Researcher: The target is a Roadblock/LC7 domain-containing protein from unclassified Actinomycetota.

Target sequence: MNRRPVIVAIEEDADGDDVRVTITLDWEGRRHYGTAVGSAERSHRPRVAAEAALEAVERVGGNLQAELMAVATAEIGEARVALAQVRLGEDGEVLVGTALLADADPSLAAVRAVMAALNRRLGRVL

Starting binder: QENLLDDFEYDPETGEGDFGVSAKALRGLSVEELARLILIAYLRQYFRYLRERGLSIDEQKQDAARRYPRVVRQYTPAEIDELARQ

In silico complex, binder last:
């Protein structure tokens, strides 16, 4: 069932201390792009990717007024879990998205977590 | 408050999940604590998914060990058995 956007590409272009991340989503045969710039440090890249993903999702679903509160990857033994916390509007509710990782790149995992967090809200809009 | 992840939704094809939570409840948990709760929620929901497809307890445990080996290895066989029977 093609009821959610598909990640087509994650592109990182590092320039000095900064990285530009561009996320390309395919939804109903159309391409939607999100872009973010942030620290190129390895520990910060998943957050930059998550910000780009949030913009791309907003392009698909319209203005969600979403704020990315946190992105993390937790390692519990050999298990890895990506987490994204997203707040919609000024209410106190937080949407948390998760993605289980095997050997996935942390930036991709962060992107998947953001999209998961917004999935139930996208289902209502789309 | 006993089941923070009661509204957890999970996609067995992708291994992705989501839930809503109050900011207050979230402040009480570290990322590590939250991740541990999420792993349990994934396993519980995966076992339910397999049960709905007609798999026996033994088949569920074998499938979960194949599909999510790194998660299953975090628990004892007794813990896995208990989760599958819930």

Modeller: All structures and binding outcomes here are predicted from modelled interfaces, not measured.

Researcher: The first trial changes the binder's glycine 15 to valine, glycine 17 to glutamate and glutamine 74 to arginine. Does it gain or lose affinity?

Modeller: It loses a great deal of predicted affinity. Both glycines lie in the binder's second strand, pairing backbone to backbone with target Leu100 and Thr98, while Gln74 rests against target Gly77. New side chains may crowd that pairing, but the variant has no reliable pose to check.

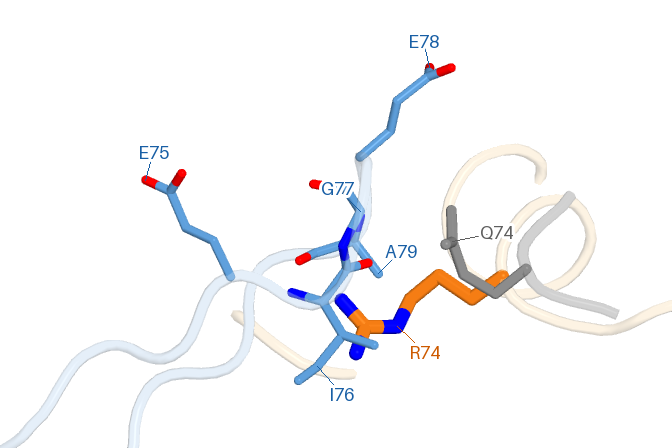
Glutamine 74 to arginine, overlaid on the earlier pose near target Ile76, Gly77 and Glu78, with the old side chain gray, the new orange and target residues blue. Here and below, any dashes link polar atoms that lie close in one sampled model; the text goes by what most predictions agree on, which may be fewer bonds.

Researcher: Do glycine 20 to methionine, leucine 26 to valine, leucine 39 to phenylalanine and arginine 70 to tyrosine strengthen, weaken or preserve binding?

Modeller: They weaken it greatly, by this estimate. Met20 adds packing on target Glu93 and Leu95, and Phe39 keeps leucine's partners. But the shorter Val26 loses target Gln85, and Tyr70 gives up a salt bridge to target Asp103 and a hydrogen bond to Ala102. No single cause stands out.

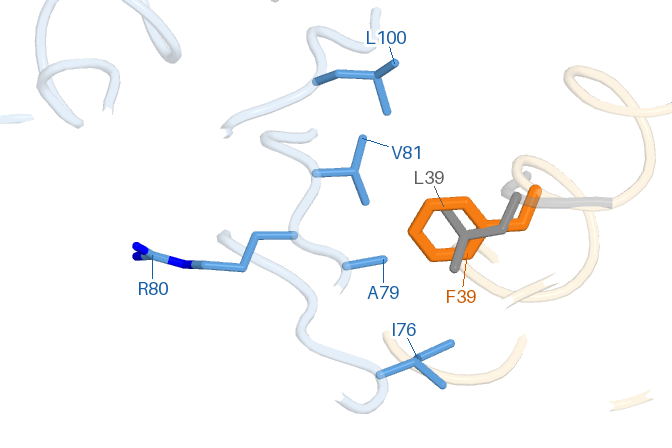
Leucine 39 to phenylalanine beside target Ile76, Ala79 and Val81.

Researcher: Do aspartate 18 to glutamine, phenylalanine 19 to methionine, glycine 20 to leucine and alanine 35 to serine push affinity up or down?

Modeller: Far down in the prediction, with no dependable pose. In the incumbent, still the starting design, Asp18 forms a salt bridge with target Arg120, Phe19 lies against target Val96, and Ala35 meets target Ile76. Removing a charge and an aromatic ring while making a nonpolar contact polar could all contribute.

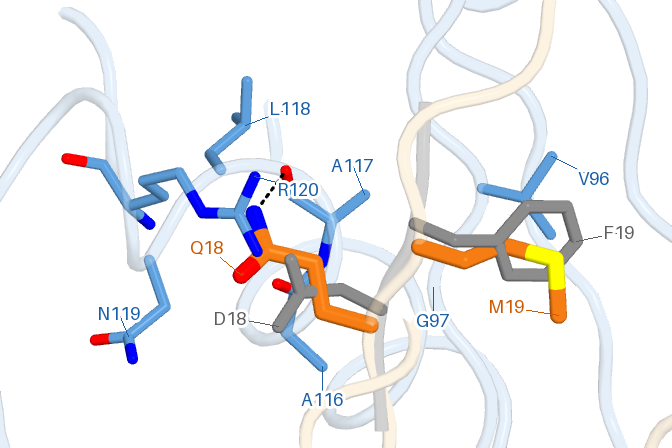
Aspartate 18 to glutamine and phenylalanine 19 to methionine near target Val96 and Arg120.

Researcher: After glutamate 9 to tyrosine, leucine 26 to serine, arginine 36 to methionine and leucine 39 to tyrosine, does the binder attach better?

Modeller: No, it is expected to attach far less well, and its placement is uncertain. Tyrosine cannot keep Glu9's salt bridge with target Arg120, and serine offers little to replace Leu26 against target Val94. Arg36 and Leu39, on the first helix, both cover target Ile76, where Tyr39 may fit poorly.

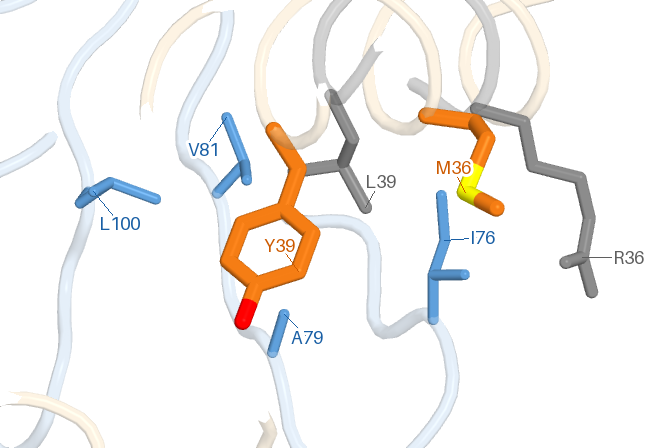
Leucine 39 to tyrosine and arginine 36 to methionine near target Ile76, Ala79 and Val81.

Researcher: How is binding affected by glycine 15 to aspartate, glycine 20 to proline, arginine 70 to alanine and glutamine 74 to glutamate?

Modeller: Very positively, in the model, so all four edits carry forward as the incumbent. Asp15 keeps the backbone bond to target Leu100 and adds packing there. Pro20 settles against target Glu93, which glycine only grazed, and may stiffen the strand. On the third helix, Ala70 contacts target Glu78 and Ala79, while Glu74 shifts from target Gly77 to Ile76. Better packing may outweigh the salt bridges lost from Arg70 to target Asp103 and from Asp11 to target Arg4, though no edit can be credited alone.

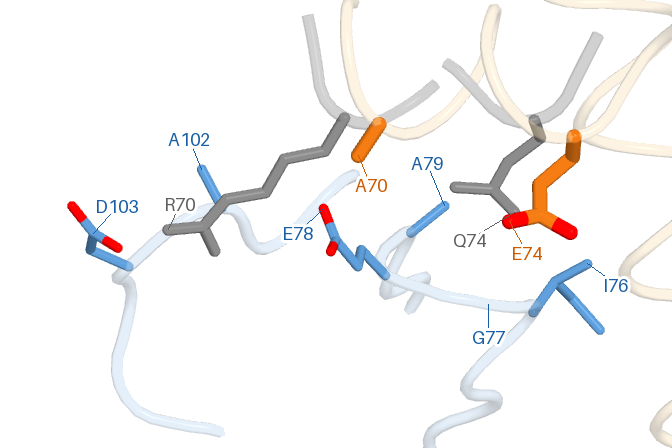
Arginine 70 to alanine and glutamine 74 to glutamate near target Ile76, Glu78, Ala79 and Asp103.

Researcher: Is affinity gained or lost with aspartate 7 to glutamate, isoleucine 38 to leucine and glutamate 74 to proline?

Modeller: Much is predicted to be lost, and no convincing complex emerges. The incumbent's Asp7 binds target Arg120, and Ile38 fits against target Leu83 and Thr98. Those edits preserve chemistry but alter shape, while proline at 74 could disrupt the third helix.

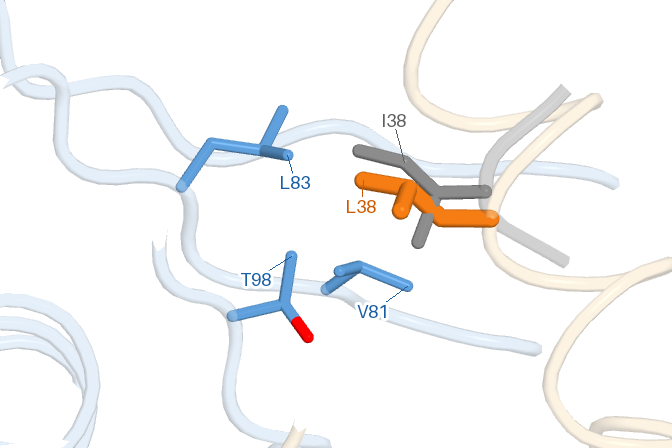
Isoleucine 38 to leucine beside target Val81, Leu83 and Thr98.

Researcher: Do isoleucine 38 to valine, alanine 70 to glutamine and glutamate 74 to aspartate strengthen or weaken binding?

Modeller: They weaken it sharply, by this estimate. Val38 keeps the same partners with less bulk, Gln70 trades target Ala79 for Gly77, and Asp74 no longer holds target Ile76. The shorter side chains may leave the interface looser.

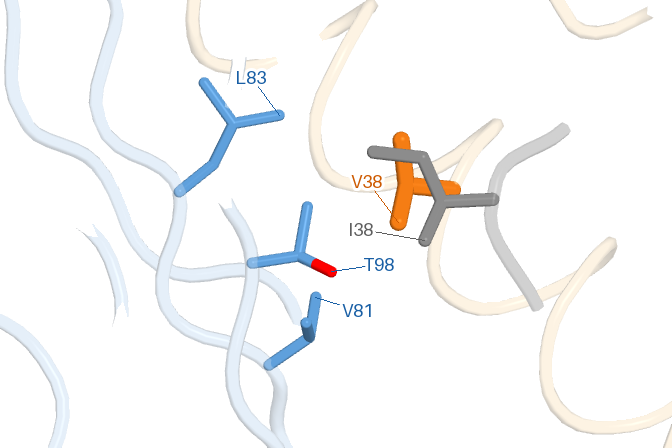
Isoleucine 38 to valine beside target Val81, Leu83 and Thr98.

Researcher: Which way does affinity move with aspartate 15 to glutamate, valine 21 to threonine and tyrosine 42 to valine?

Modeller: Steeply down, as computed, without a trustworthy pose. The incumbent's Tyr42 hydrogen bonds to target Thr98 and covers Leu100, and valine has neither the hydroxyl nor the reach. Thr21 brings polarity to a contact with target Val94, and Glu15 lengthens a side chain beside target Leu100.

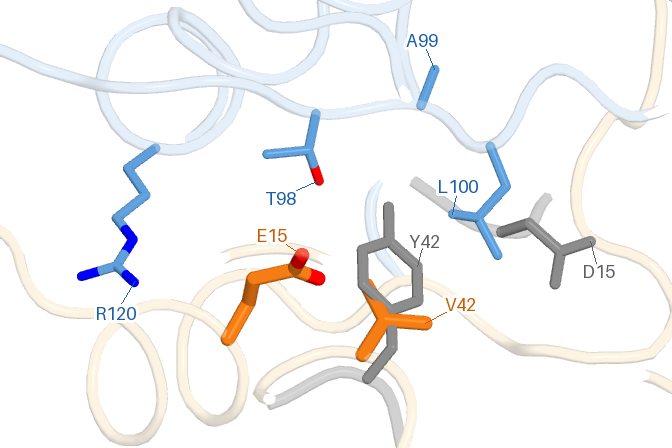
Aspartate 15 to glutamate and tyrosine 42 to valine, overlaid on the earlier pose near target Thr98 and Leu100.

Researcher: Does the binder attach better after phenylalanine 19 to tryptophan, leucine 34 to tyrosine and isoleucine 38 to valine?

Modeller: No, the model has it attaching much less well. Tyr34 gains packing on target Leu83, while Val38 shifts from that residue to Val81. Trp19 loses the backbone bond and packing with target Val96, and Val21 lets go of target Val94. The larger rings may be prying the paired strands apart.

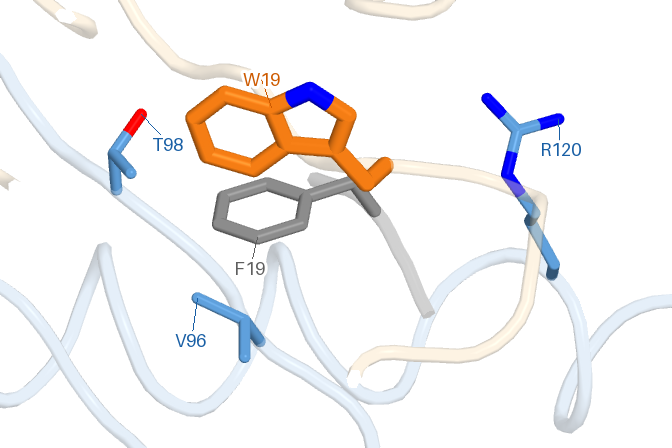
Phenylalanine 19 to tryptophan near target Val96, Thr98 and Arg120.

Researcher: What do aspartate 15 to valine, glutamate 16 to aspartate, aspartate 18 to asparagine and glutamate 74 to leucine do to binding?

Modeller: The predicted effect is strongly negative. Leu74 still meets target Ile76, but the second strand loses much of its grip. Val15 leaves target Leu100, Asn18 leaves target Arg120, and Asp16 lacks glutamate's salt bridges to target Arg4 and Arg112. Since Asp16 keeps the charge, reach may matter there.

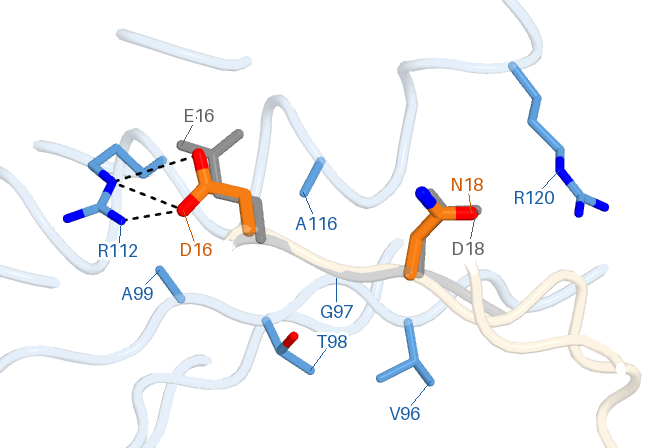
Glutamate 16 to aspartate and aspartate 18 to asparagine near target Arg112, Ala116 and Arg120.

Researcher: Do glutamate 16 to valine, glycine 17 to glutamate and glutamate 74 to aspartate gain or lose affinity?

Modeller: They lose heavily in the prediction, and the pose is unresolved. Val16 cannot form salt bridges with the target's arginines, Glu17 adds bulk where the backbone pairs with target Thr98, and Asp74 may again fall short of target Ile76.

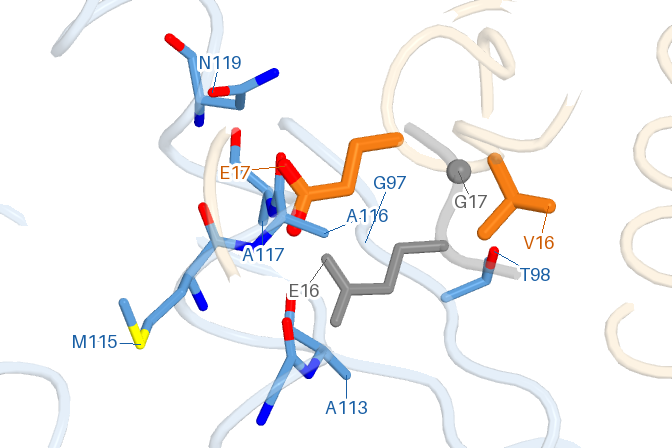
Glycine 17 to glutamate and glutamate 16 to valine, overlaid on the earlier pose near target Thr98, Arg112 and Ala116.

Researcher: Is binding strengthened, weakened or preserved by glutamine 1 to serine, glutamate 9 to glutamine and valine 71 to isoleucine?

Modeller: Strengthened, by this estimate, and all three edits join the incumbent. Position 1 has no lasting target contact either way. Gln9, on the first strand, gives up the salt bridge but still leans on target Arg120. Val71 only brushed target Ala79, whereas the larger Ile71 reaches target Leu100. That nonpolar contact is a plausible source of the gain, though it is not tested alone.

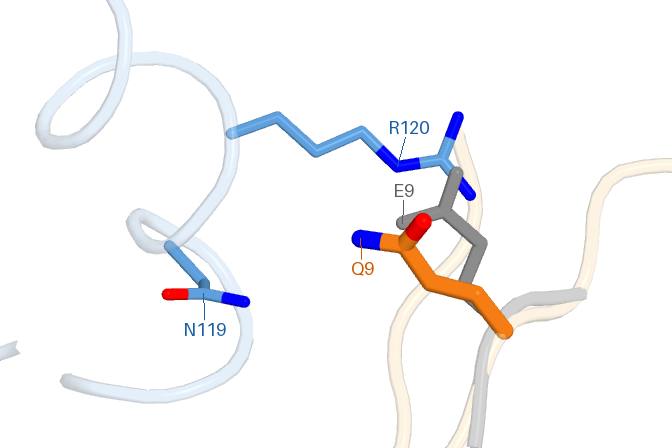
Glutamate 9 to glutamine beside target Asn119 and Arg120.

Researcher: Do tyrosine 10 to phenylalanine, aspartate 18 to serine and aspartate 63 to histidine push affinity up or down?

Modeller: Neither direction, the model suggests, so the incumbent stays. Positions 10 and 63 have no steady target partner. Ser18 loses the salt bridge with target Arg120 but hydrogen bonds to it, as Gln9 now does too. Those bonds may compensate for the missing charge.

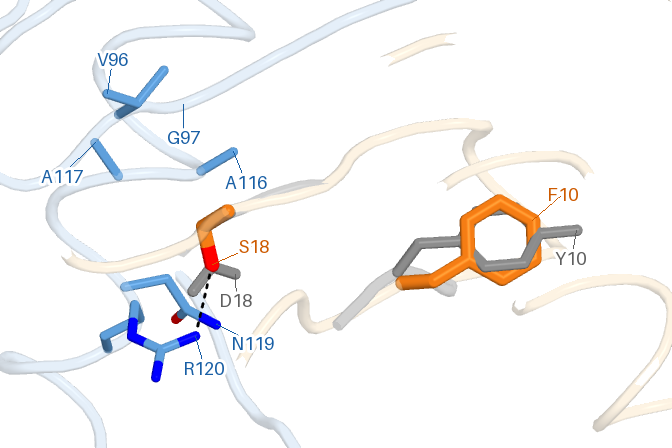
Aspartate 18 to serine and tyrosine 10 to phenylalanine, shown with target Val96, Ala116 and Arg120.

Researcher: With glycine 17 to alanine, serine 22 to isoleucine and glutamate 74 to tyrosine, is attachment better than before?

Modeller: No, it is predicted to be far worse. Ala17 keeps its bonds to target Thr98, position 22 stays out of contact, and Tyr74 adds target Gly77 to Ile76. However, the binder's Thr14 and Asp18 lose backbone hydrogen bonds to target Arg112 and Arg120. The new methyl might nudge the strand, but the contacts do not settle the cause.

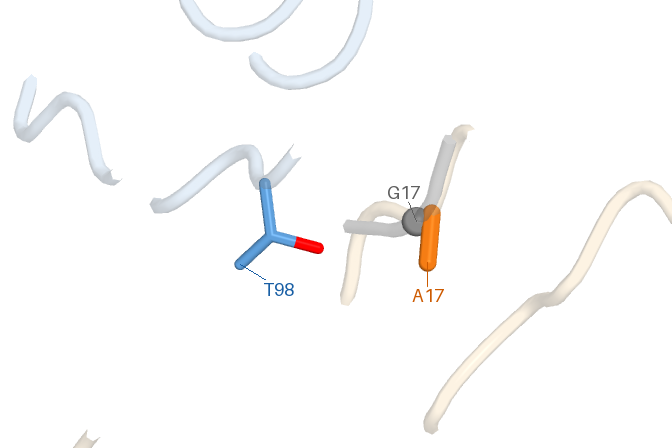
Glycine 17 to alanine beside target Thr98.

Researcher: How does binding respond to aspartate 15 to phenylalanine, glycine 17 to asparagine, phenylalanine 19 to leucine and leucine 34 to methionine?

Modeller: Very negatively, as modelled, with no credible placement. Leu34 only skims target Gln85, but the other edits alter residues that pair with target Leu100, Thr98 and Val96. Added bulk at 15 and 17, or the missing ring at 19, may upset that fit.

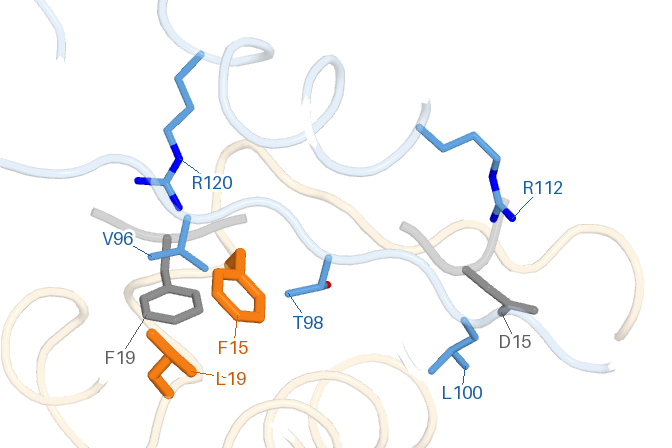
Aspartate 15 to phenylalanine and phenylalanine 19 to leucine, overlaid on the earlier pose near target Val96, Thr98 and Leu100.

Researcher: Does affinity rise or fall with phenylalanine 8 to glutamate, leucine 39 to valine and glutamate 74 to lysine?

Modeller: Predicted affinity falls a long way, leaving no firm pose. Phe8 hardly meets the target, so any role may lie in the binder's own fold. Val39 shortens a side chain covering target Ile76 and Val81, and Lys74 reverses the charge beside Ile76.

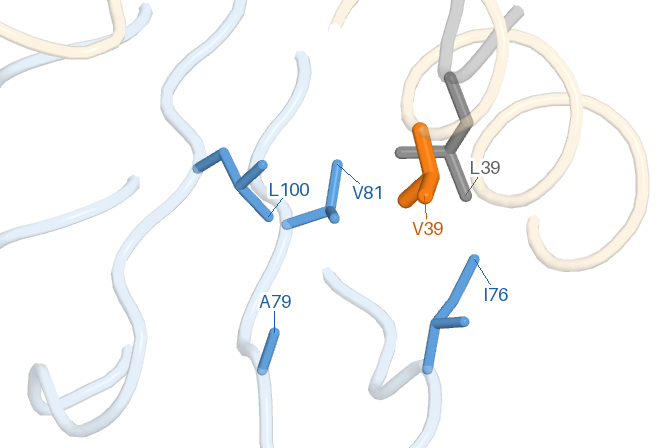
Leucine 39 to valine near target Ile76, Ala79 and Val81.

Researcher: Which design is best overall?

Modeller: The one carrying Ser1, Gln9, Asp15, Pro20, Ala70, Ile71 and Glu74. It has a confident modelled interface and is predicted to bind far better than the start.

Its sequence: SENLLDDFQYDPETDEGDFPVSAKALRGLSVEELARLILIAYLRQYFRYLRERGLSIDEQKQDAARRYPAIVREYTPAEIDELARQ

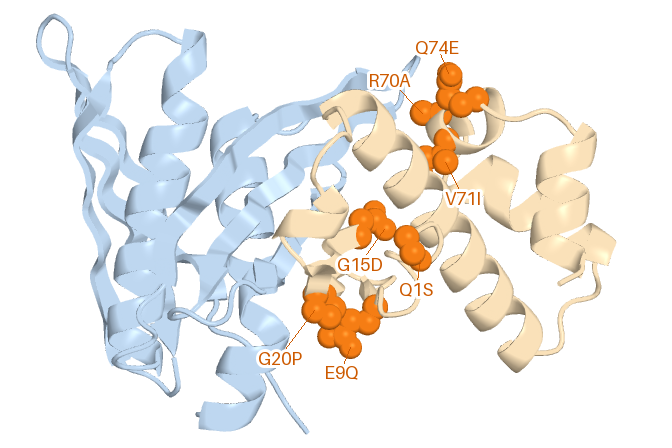
The whole final complex, with the target pale blue, the binder pale orange and side chains that differ from the start as orange spheres.

Researcher: What does this target want from a binder?

Modeller: The predictions favor a strand whose positions 15, 17, 19 and 21 pair with target Leu100, Thr98, Val96 and Val94. The preferred residues there are aspartate, glycine, phenylalanine and valine, with proline at 20. Binder Glu16 reaches target Arg4 and Arg112, while target Arg120 appears to accept either aspartate or a hydrogen-bonding serine at 18, and neutral glutamine at 9.

They also favor closely fitted nonpolar packing: binder Leu26 on target Val94, Ile38 on target Leu83, Leu39 on target Ile76 and Val81, and Tyr42 and Ile71 on target Leu100. Tyr42's hydroxyl also bonds to target Thr98. The third helix does best with a small alanine at 70 and glutamate at 74.

The changes to avoid are adding a side chain at 17, shortening 16, replacing the rings at 19 or 42, and reshaping 38 or 39. Each appears only alongside other edits, so these cautions are inferences from the combinations tried.